# Designing a minibinder for a Halohasta output domain

A methionine sits in the loop joining a helix to a strand at the binding site of our target, a halobacterial output domain-containing protein from Halohasta. All structures and binding effects here are computational predictions, with no experimental measurements behind them.

Target sequence: MIEDLSPTPADSTGTQTHSFTPSADQSIDVSIIRAVASVSGVDPLSLEPRLYDVVDPDALKRLLNSASSEMRITFLFGVYEVSVTGDGHIFVRDDTTAVQ

Starting binder, 83 residues: QNASFSSAPATITLPPGELDSERIFDSIYLIFARPGEVSAFARQIRELIKRNPSKRRRVLRIMRRIAKRYGDEYEFERFLREA

Structure prediction before any mutation:
Amino acid sequence: MIEDLSPTPADSTGTQTHSFTPSADQSIDVSIIRAVASVSGVDPLSLEPRLYDVVDPDALKRLLNSASSEMRITFLFGVYEVSVTGDGHIFVRDDTTAVQ
Amino acid sequence: QNASFSSAPATITLPPGELDSERIFDSIYLIFARPGEVSAFARQIRELIKRNPSKRRRVLRIMRRIAKRYGDEYEFERFLREA
Repeated sequence: MIEDLSPTPADSTGTQTHSFTPSADQSIDVSIIRAVASVSGVDPLSLEPRLYDVVDPDALKRLLNSASSEMRITFLFGVYEVSVTGDGHIFVRDDTTAVQ
Repeated sequence: QNASFSSAPATITLPPGELDSERIFDSIYLIFARPGEVSAFARQIRELIKRNPSKRRRVLRIMRRIAKRYGDEYEFERFLREA
């Protein structure tokens, strides 16, 4: 089995999107870090790249404080596509699972 | 129609009713222009205006105020007019 791989049937689980509701007591940058760490299965303190190197967290917080729930920002965070809506919901698409 | 602002690695999509919100454009400016990318951002504003000509005055008024706030008004205007 391990060394005898047959062509698999069409895989219906292409891209998974994981959704997270941010805590009211937690800043959006921490919520994003925890969401991505949860999807990747690593300690948030060990997560690379750093969020700061990807997007300005203070500007992101200000944007989300100003926007309607219909606003959306999407960015790449390592191998993940992260989307945040104006009401603070976070969606993490695990692009490494797209090959499943 | 929604407006989009994009610079690697980010994209922001706004509903049409927010194209006259100075607070939102201020935050977008901080994300896309302030990291030394004023020229790239000015080109995105040109494209936004081309696709939304009826909003030209409103967007330019807002963006000029924002660029002045951050000390970039001359640079922004220069790149807004360039090719």

That methionine is the target's Met71. The binder pairs a strand with the target's Arg72 to Leu76 and lays its first helix against the target helix bearing Leu63. Each candidate is compared with the baseline, the best design so far.

## Glu18Leu and Ser27Gln

Problem: The binder's loop residue Glu18 hydrogen-bonds to the target's Ser68, and its helical Ser27 packs against the target's Leu63, bonding to that backbone. What do leucine and glutamine do here?

Solution: The pair is predicted to be deleterious, and the baseline stays. No reliable pose emerges, and neither mutation can be singled out.

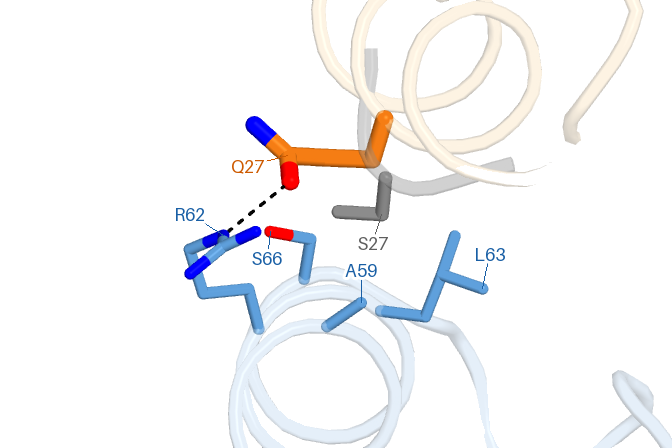
Ser27Gln near the target's Arg62 and Leu63, with the old side chain gray, the new one orange and target residues blue. Here and below, any dashes link polar atoms that lie close in one sampled model; the text follows the consensus of the predictions, so the two can differ.

## Gly17Glu and Arg23Glu

Problem: The binder's Gly17, in a loop, has no steady contact, while its helical Arg23 grazes the target's Ser66. How do two glutamates fare?

Solution: Predicted to be beneficial, they enter the baseline together. Binder Glu23 still grazes Ser66, and binder Glu18 gains packing against the target's Ser68. Binder Glu17 approaches the target's like-charged Glu70, so the contacts hardly explain the gain.

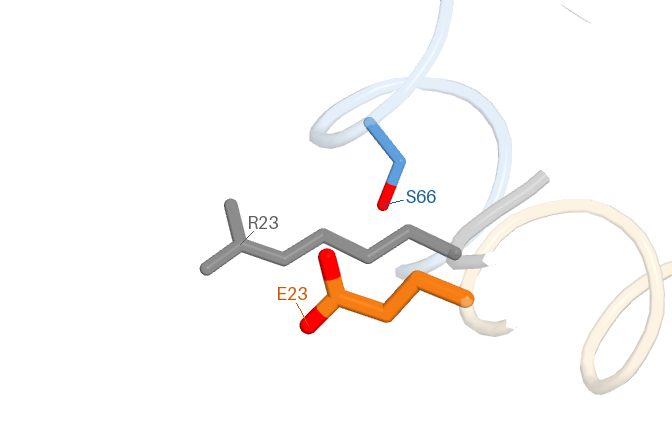
Arg23Glu beside the target's Ser66.

## Glu18Val

Problem: The binder's Glu18 touches the target's Ala67 and Ser68, hydrogen-bonding to the serine's side chain and backbone. Can valine stand in?

Solution: Valine is predicted to be deleterious and is dropped. The pose is uncertain, but a hydrocarbon side chain cannot form those bonds, which probably matters.

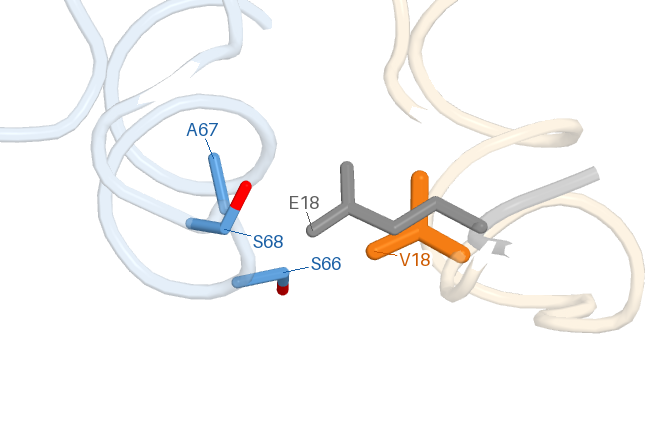
Glu18Val near the target's Ala67 and Ser68.

## Glu18Asp

Problem: What if the same binder glutamate, bonded to the target's Ser68, becomes one carbon shorter?

Solution: This mutation is predicted to be beneficial and is kept. Asp18 retains both bonds, and binder Pro15 gains contact with the target's Met71, although binder Ser27 loses its hydrogen bond. A shorter, less flexible carboxylate may be easier to hold in place.

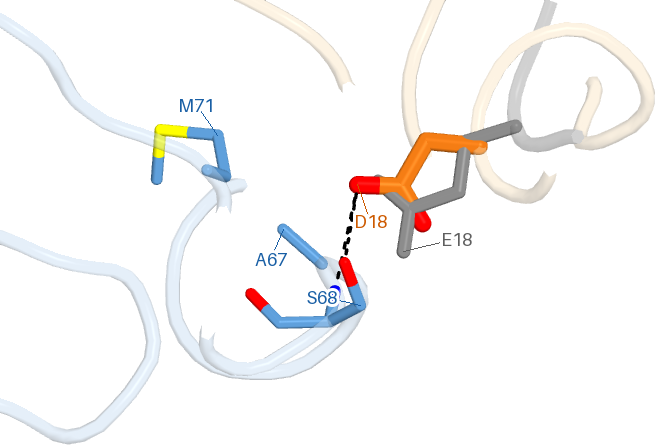
Glu18Asp with the target's Ala67, Ser68 and Met71.

## Ser27Ile

Problem: The binder's Ser27 lies against the target's Arg62 and Leu63. How does a branched hydrophobic residue do there?

Solution: Isoleucine is predicted to be strongly deleterious, so serine stays. No dependable pose is found; the helices may sit too close for the added bulk.

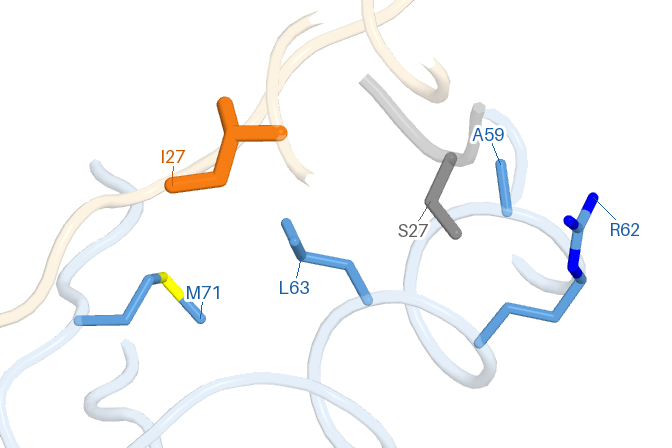
Ser27Ile laid onto the earlier design's pose, near the target's Arg62 and Leu63.

## Thr13Val

Problem: Thr13, in the binder's strand, pairs backbone to backbone with the target's Arg72. What follows from exchanging its hydroxyl for a methyl?

Solution: The exchange is predicted to be beneficial and joins the baseline. Pairing persists, and binder Ile31 regains contact with the target's Val55. Valine's strong preference for strands may steady this segment.

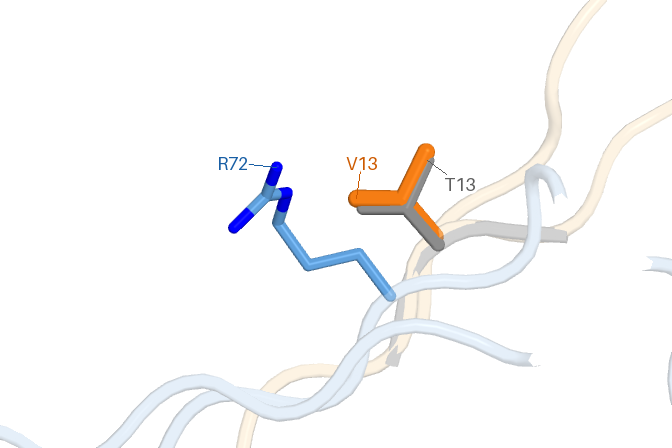
Thr13Val opposite the target's Arg72.

## Val13Tyr and Ile24Gln

Problem: The binder's Val13 pairs with the target's Arg72, and its helical Ile24 rests on the target's Ser66 and Ala67. What do tyrosine and glutamine bring?

Solution: Together they are predicted to be strongly deleterious, and both are discarded. Tyr13 keeps the pairing and reaches the target's Glu70, while Gln24 adds contact with the target's Leu63. Partly burying a polar amide could be costly, but the two effects cannot be separated.

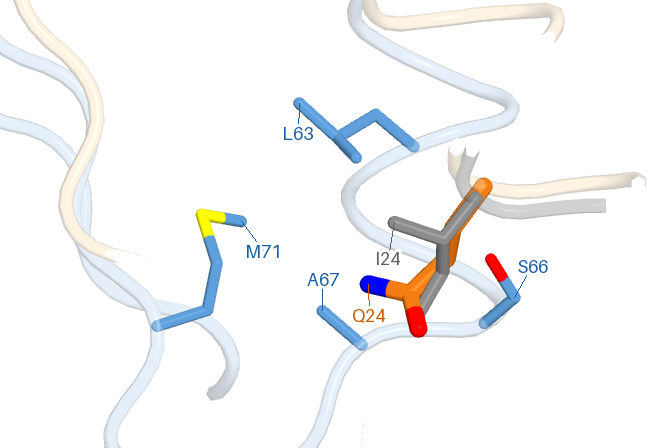
Ile24Gln among the target's Leu63, Ser66 and Ala67.

## Ser27Gln

Problem: In the current baseline, binder Ser27 touches the target's Arg62 and Leu63 and again bonds to the leucine's backbone. What does glutamine do alone?

Solution: It is predicted to be strongly deleterious and is rejected. Gln27 touches both residues, but the hydrogen bond disappears, as does binder Asp26's salt bridge to Arg62. Since polar and hydrophobic replacements both fare badly, size is the likely difficulty.

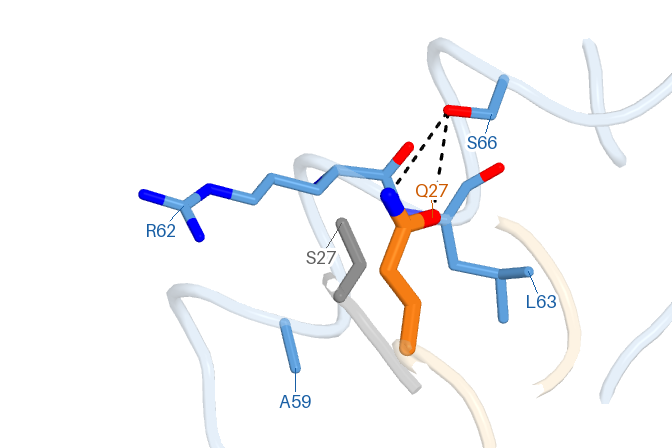
Ser27Gln with the target's Ala59, Arg62 and Leu63.

## Thr11Gln

Problem: The binder's strand residue Thr11 pairs through its backbone with the target's Thr74. Does glutamine change anything?

Solution: Threonine stays, because the mutation is predicted to be deleterious. Pairing survives, but nearby contacts shift, and binder Ile12 loses the target's Ile73. Threonine's branch next to the backbone probably supports the strand better.

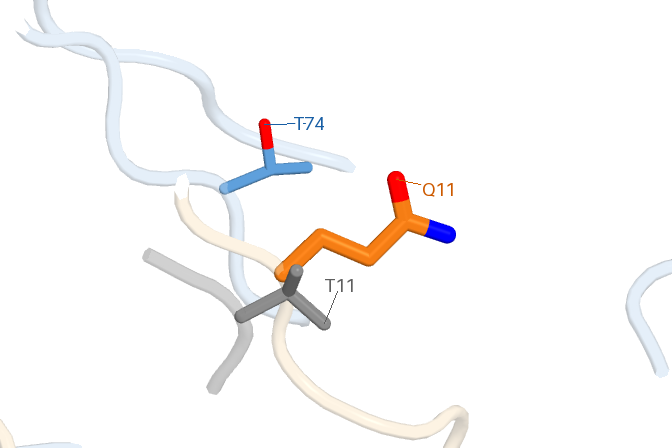
Thr11Gln opposite the target's Thr74.

## Glu17Ser

Problem: Binder Glu17 touches the target's Ser68 and lies near its negatively charged Glu70. What does an uncharged serine do?

Solution: The mutation is predicted to be neutral, leaving the baseline unchanged. Ser17 only brushes Ser68, so lost packing may offset any relief from repulsion.

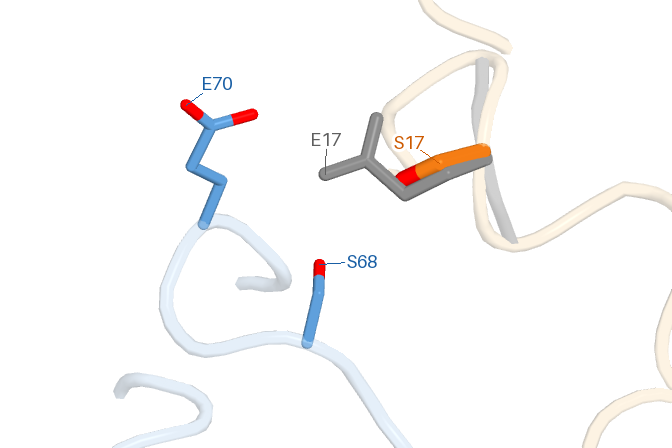
Glu17Ser near the target's Ser68 and Glu70.

## Ile24Val

Problem: Binder Ile24 packs against the target's Ser66 and Ala67. What is the effect of removing one carbon?

Solution: Valine is predicted to be beneficial and is carried forward. It keeps both contacts, and binder Asp18 now touches Ala67 too. A compact nonpolar group may let the neighboring loop settle closer.

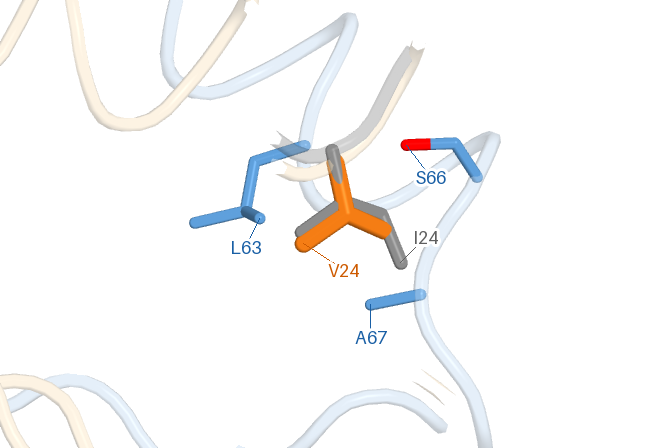
Ile24Val beside the target's Ser66 and Ala67.

## Glu23Asp and Tyr70Trp

Problem: Binder Glu23 grazes the target's Arg62 and Ser66, and Tyr70, in the binder's third helix, grazes that arginine too. How do aspartate and tryptophan compare?

Solution: This candidate is predicted to be deleterious and is set aside. Asp23 brushes only Ser66, and Trp70 has no steady contact. Both lose touch with Arg62, though such faint contacts explain little.

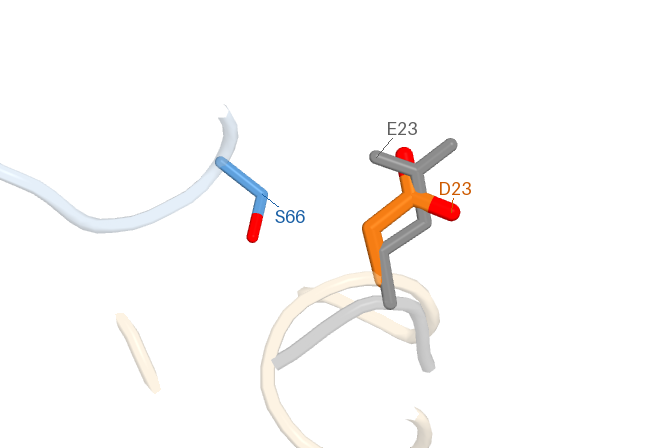
Glu23Asp near the target's Ser66.

## Ser21Asn and Pro35Arg

Problem: Neither Ser21, in a binder loop, nor Pro35, in its first helix, steadily touches the target. What happens with asparagine and arginine?

Solution: The combination is predicted to be beneficial and becomes the baseline. Asn21 hydrogen-bonds to the backbone of the target's Ser66, and Arg35 to that of its Val54. Binder Ile28 and Ile31 gain the target's Leu63 and Leu60, respectively, while binder Ile12 loses Leu63 and binder Ser27 its hydrogen bond. Anchoring both ends of the helix may help, though neither mutation is tested alone.

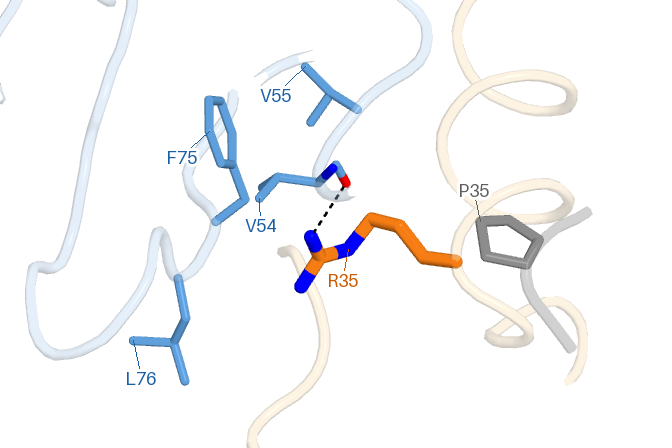
Pro35Arg near the target's Val54 and Val55, with the old binder laid onto the new pose.

## Ser4Leu and Thr11Gly

Problem: Ser4, in the binder's opening loop, has no steady contact, while binder Thr11 pairs with the target's Thr74. What do leucine and glycine make of these positions?

Solution: They are predicted to be deleterious and are not kept. Leu4 finds no lasting partner and Gly11 still pairs, so the contacts offer no explanation.

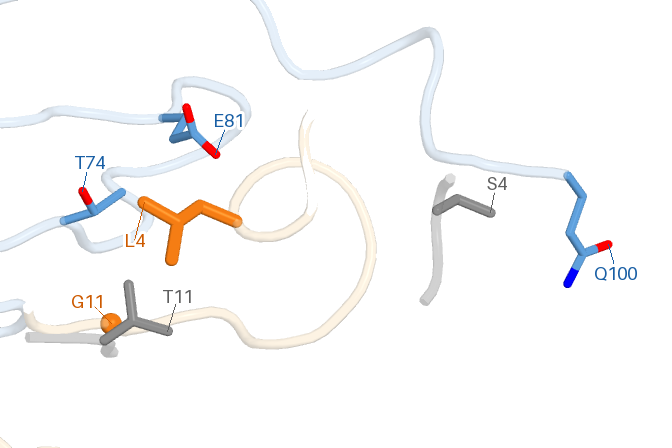
Thr11Gly and Ser4Leu with the target's Thr74, Glu81 and Gln100.

## Thr11Gly

Problem: What does glycine alone do in place of binder Thr11, opposite the target's Thr74?

Solution: Alone it is predicted to be strongly deleterious, and threonine remains. The backbone bond persists, but flexible glycine probably destabilizes the strand. Why the loss is smaller alongside Ser4Leu is unclear.

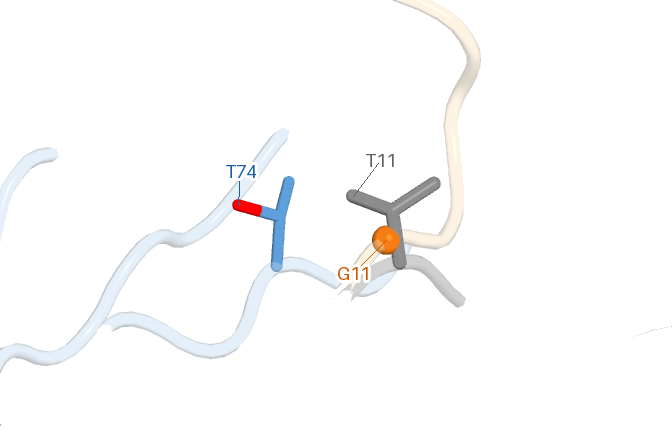
Thr11Gly opposite the target's Thr74.

## Glu17Trp and Asn21Lys

Problem: Binder Glu17 touches the target's Ser68, and binder Asn21 bonds to the backbone of the target's Ser66. How do tryptophan and lysine perform?

Solution: The pair is predicted to be neutral, so the baseline holds. Trp17 hydrogen-bonds to Ser68 and the target's Glu70, and Lys21 preserves the backbone bond. Binder Pro15 loses the target's Met71, perhaps cancelling any gain.

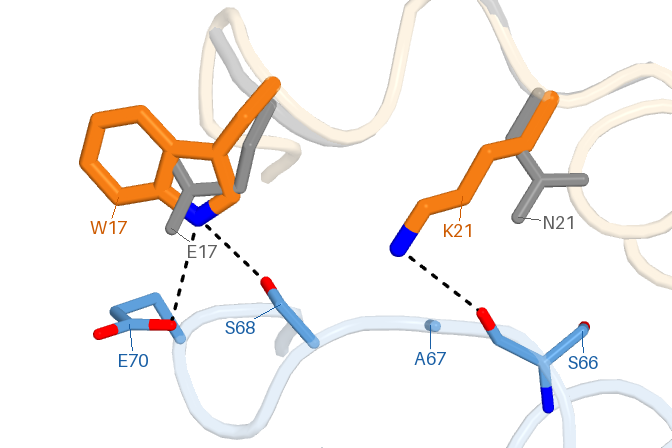
Glu17Trp and Asn21Lys with the target's Ser66, Ser68 and Glu70.

## Ala10Val

Problem: Ala10, just before the binder's strand, packs against the target's Phe75. What does a larger side chain do?

Solution: Valine is predicted to be deleterious and is left out. It contacts the target's Ile73 instead. Despite gains elsewhere, binder Leu14, Leu30 and Ile31 lose the target's Met71, Ala59 and Leu60, respectively, suggesting that the bulk shifts the binder.

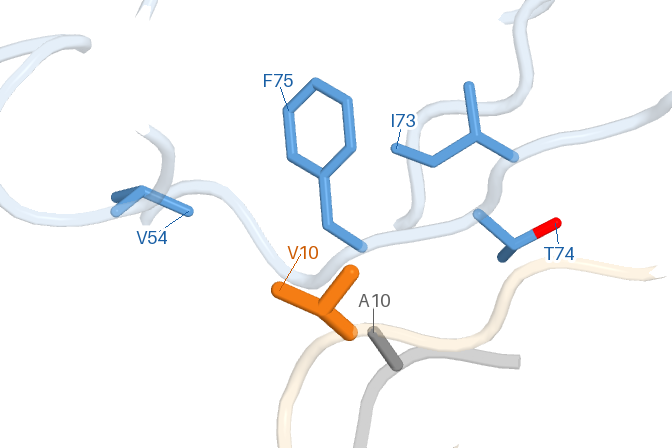
Ala10Val near the target's Ile73 and Phe75.

## Gln1Asn and Ala3Phe

Problem: Gln1 and Ala3, at the binder's tip, lack steady target contacts. Do asparagine and phenylalanine make a difference?

Solution: They are predicted to be neutral and are not adopted. Neither finds a steady partner, probably because this tip lies outside the interface.

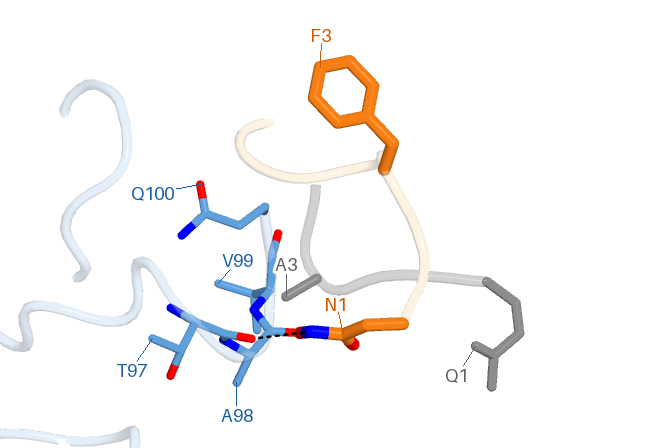
Gln1Asn and Ala3Phe near the target's Thr97 to Gln100, with the old binder laid onto the new pose.

## What the predictions favor

The best design carries Thr13Val, Gly17Glu, Glu18Asp, Ser21Asn, Arg23Glu, Ile24Val and Pro35Arg. It is predicted to be far better than the start, with a confidently modelled interface.

Final binder: QNASFSSAPATIVLPPEDLDNEEVFDSIYLIFARRGEVSAFARQIRELIKRNPSKRRRVLRIMRRIAKRYGDEYEFERFLREA

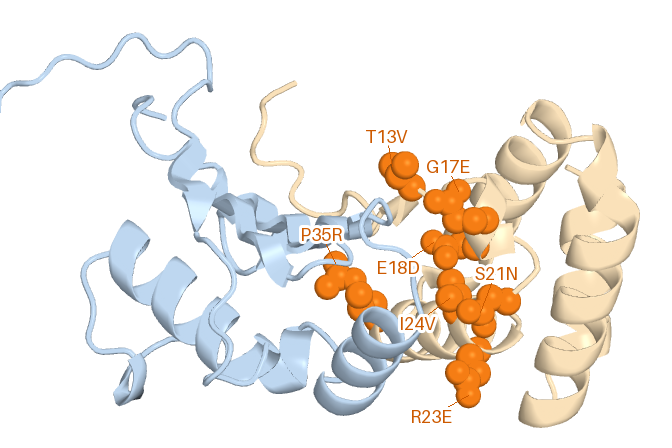
The final complex, with the target pale blue, the binder pale orange and side chains that differ from the start as orange spheres.

The predictions favor a binder strand with branched residues, Thr11 and Val13, pairing with the target's Thr74 and Arg72. Around it, binder Ala10 fits against the target's Phe75, and binder Ile12, Leu14 and Pro15 cover its Met71. Binder position 18 prefers a short carboxylate bonded to the target's Ser68.

Along the binder's helix, compact Val24 and small Ser27 suit the close approach, while Ile28, Leu30 and Ile31 cover the target's hydrophobic patch around Ala59, Leu60 and Leu63. Polar side chains secure the edges: binder Asn21 and Arg35 bond to the target's backbone, and binder Arg34 forms a salt bridge with the target's Asp56.

Binder position 17 appears tolerant. The predictions argue against bulk at binder positions 10 and 27, glycine or glutamine at 11, and a hydrophobic residue at 18.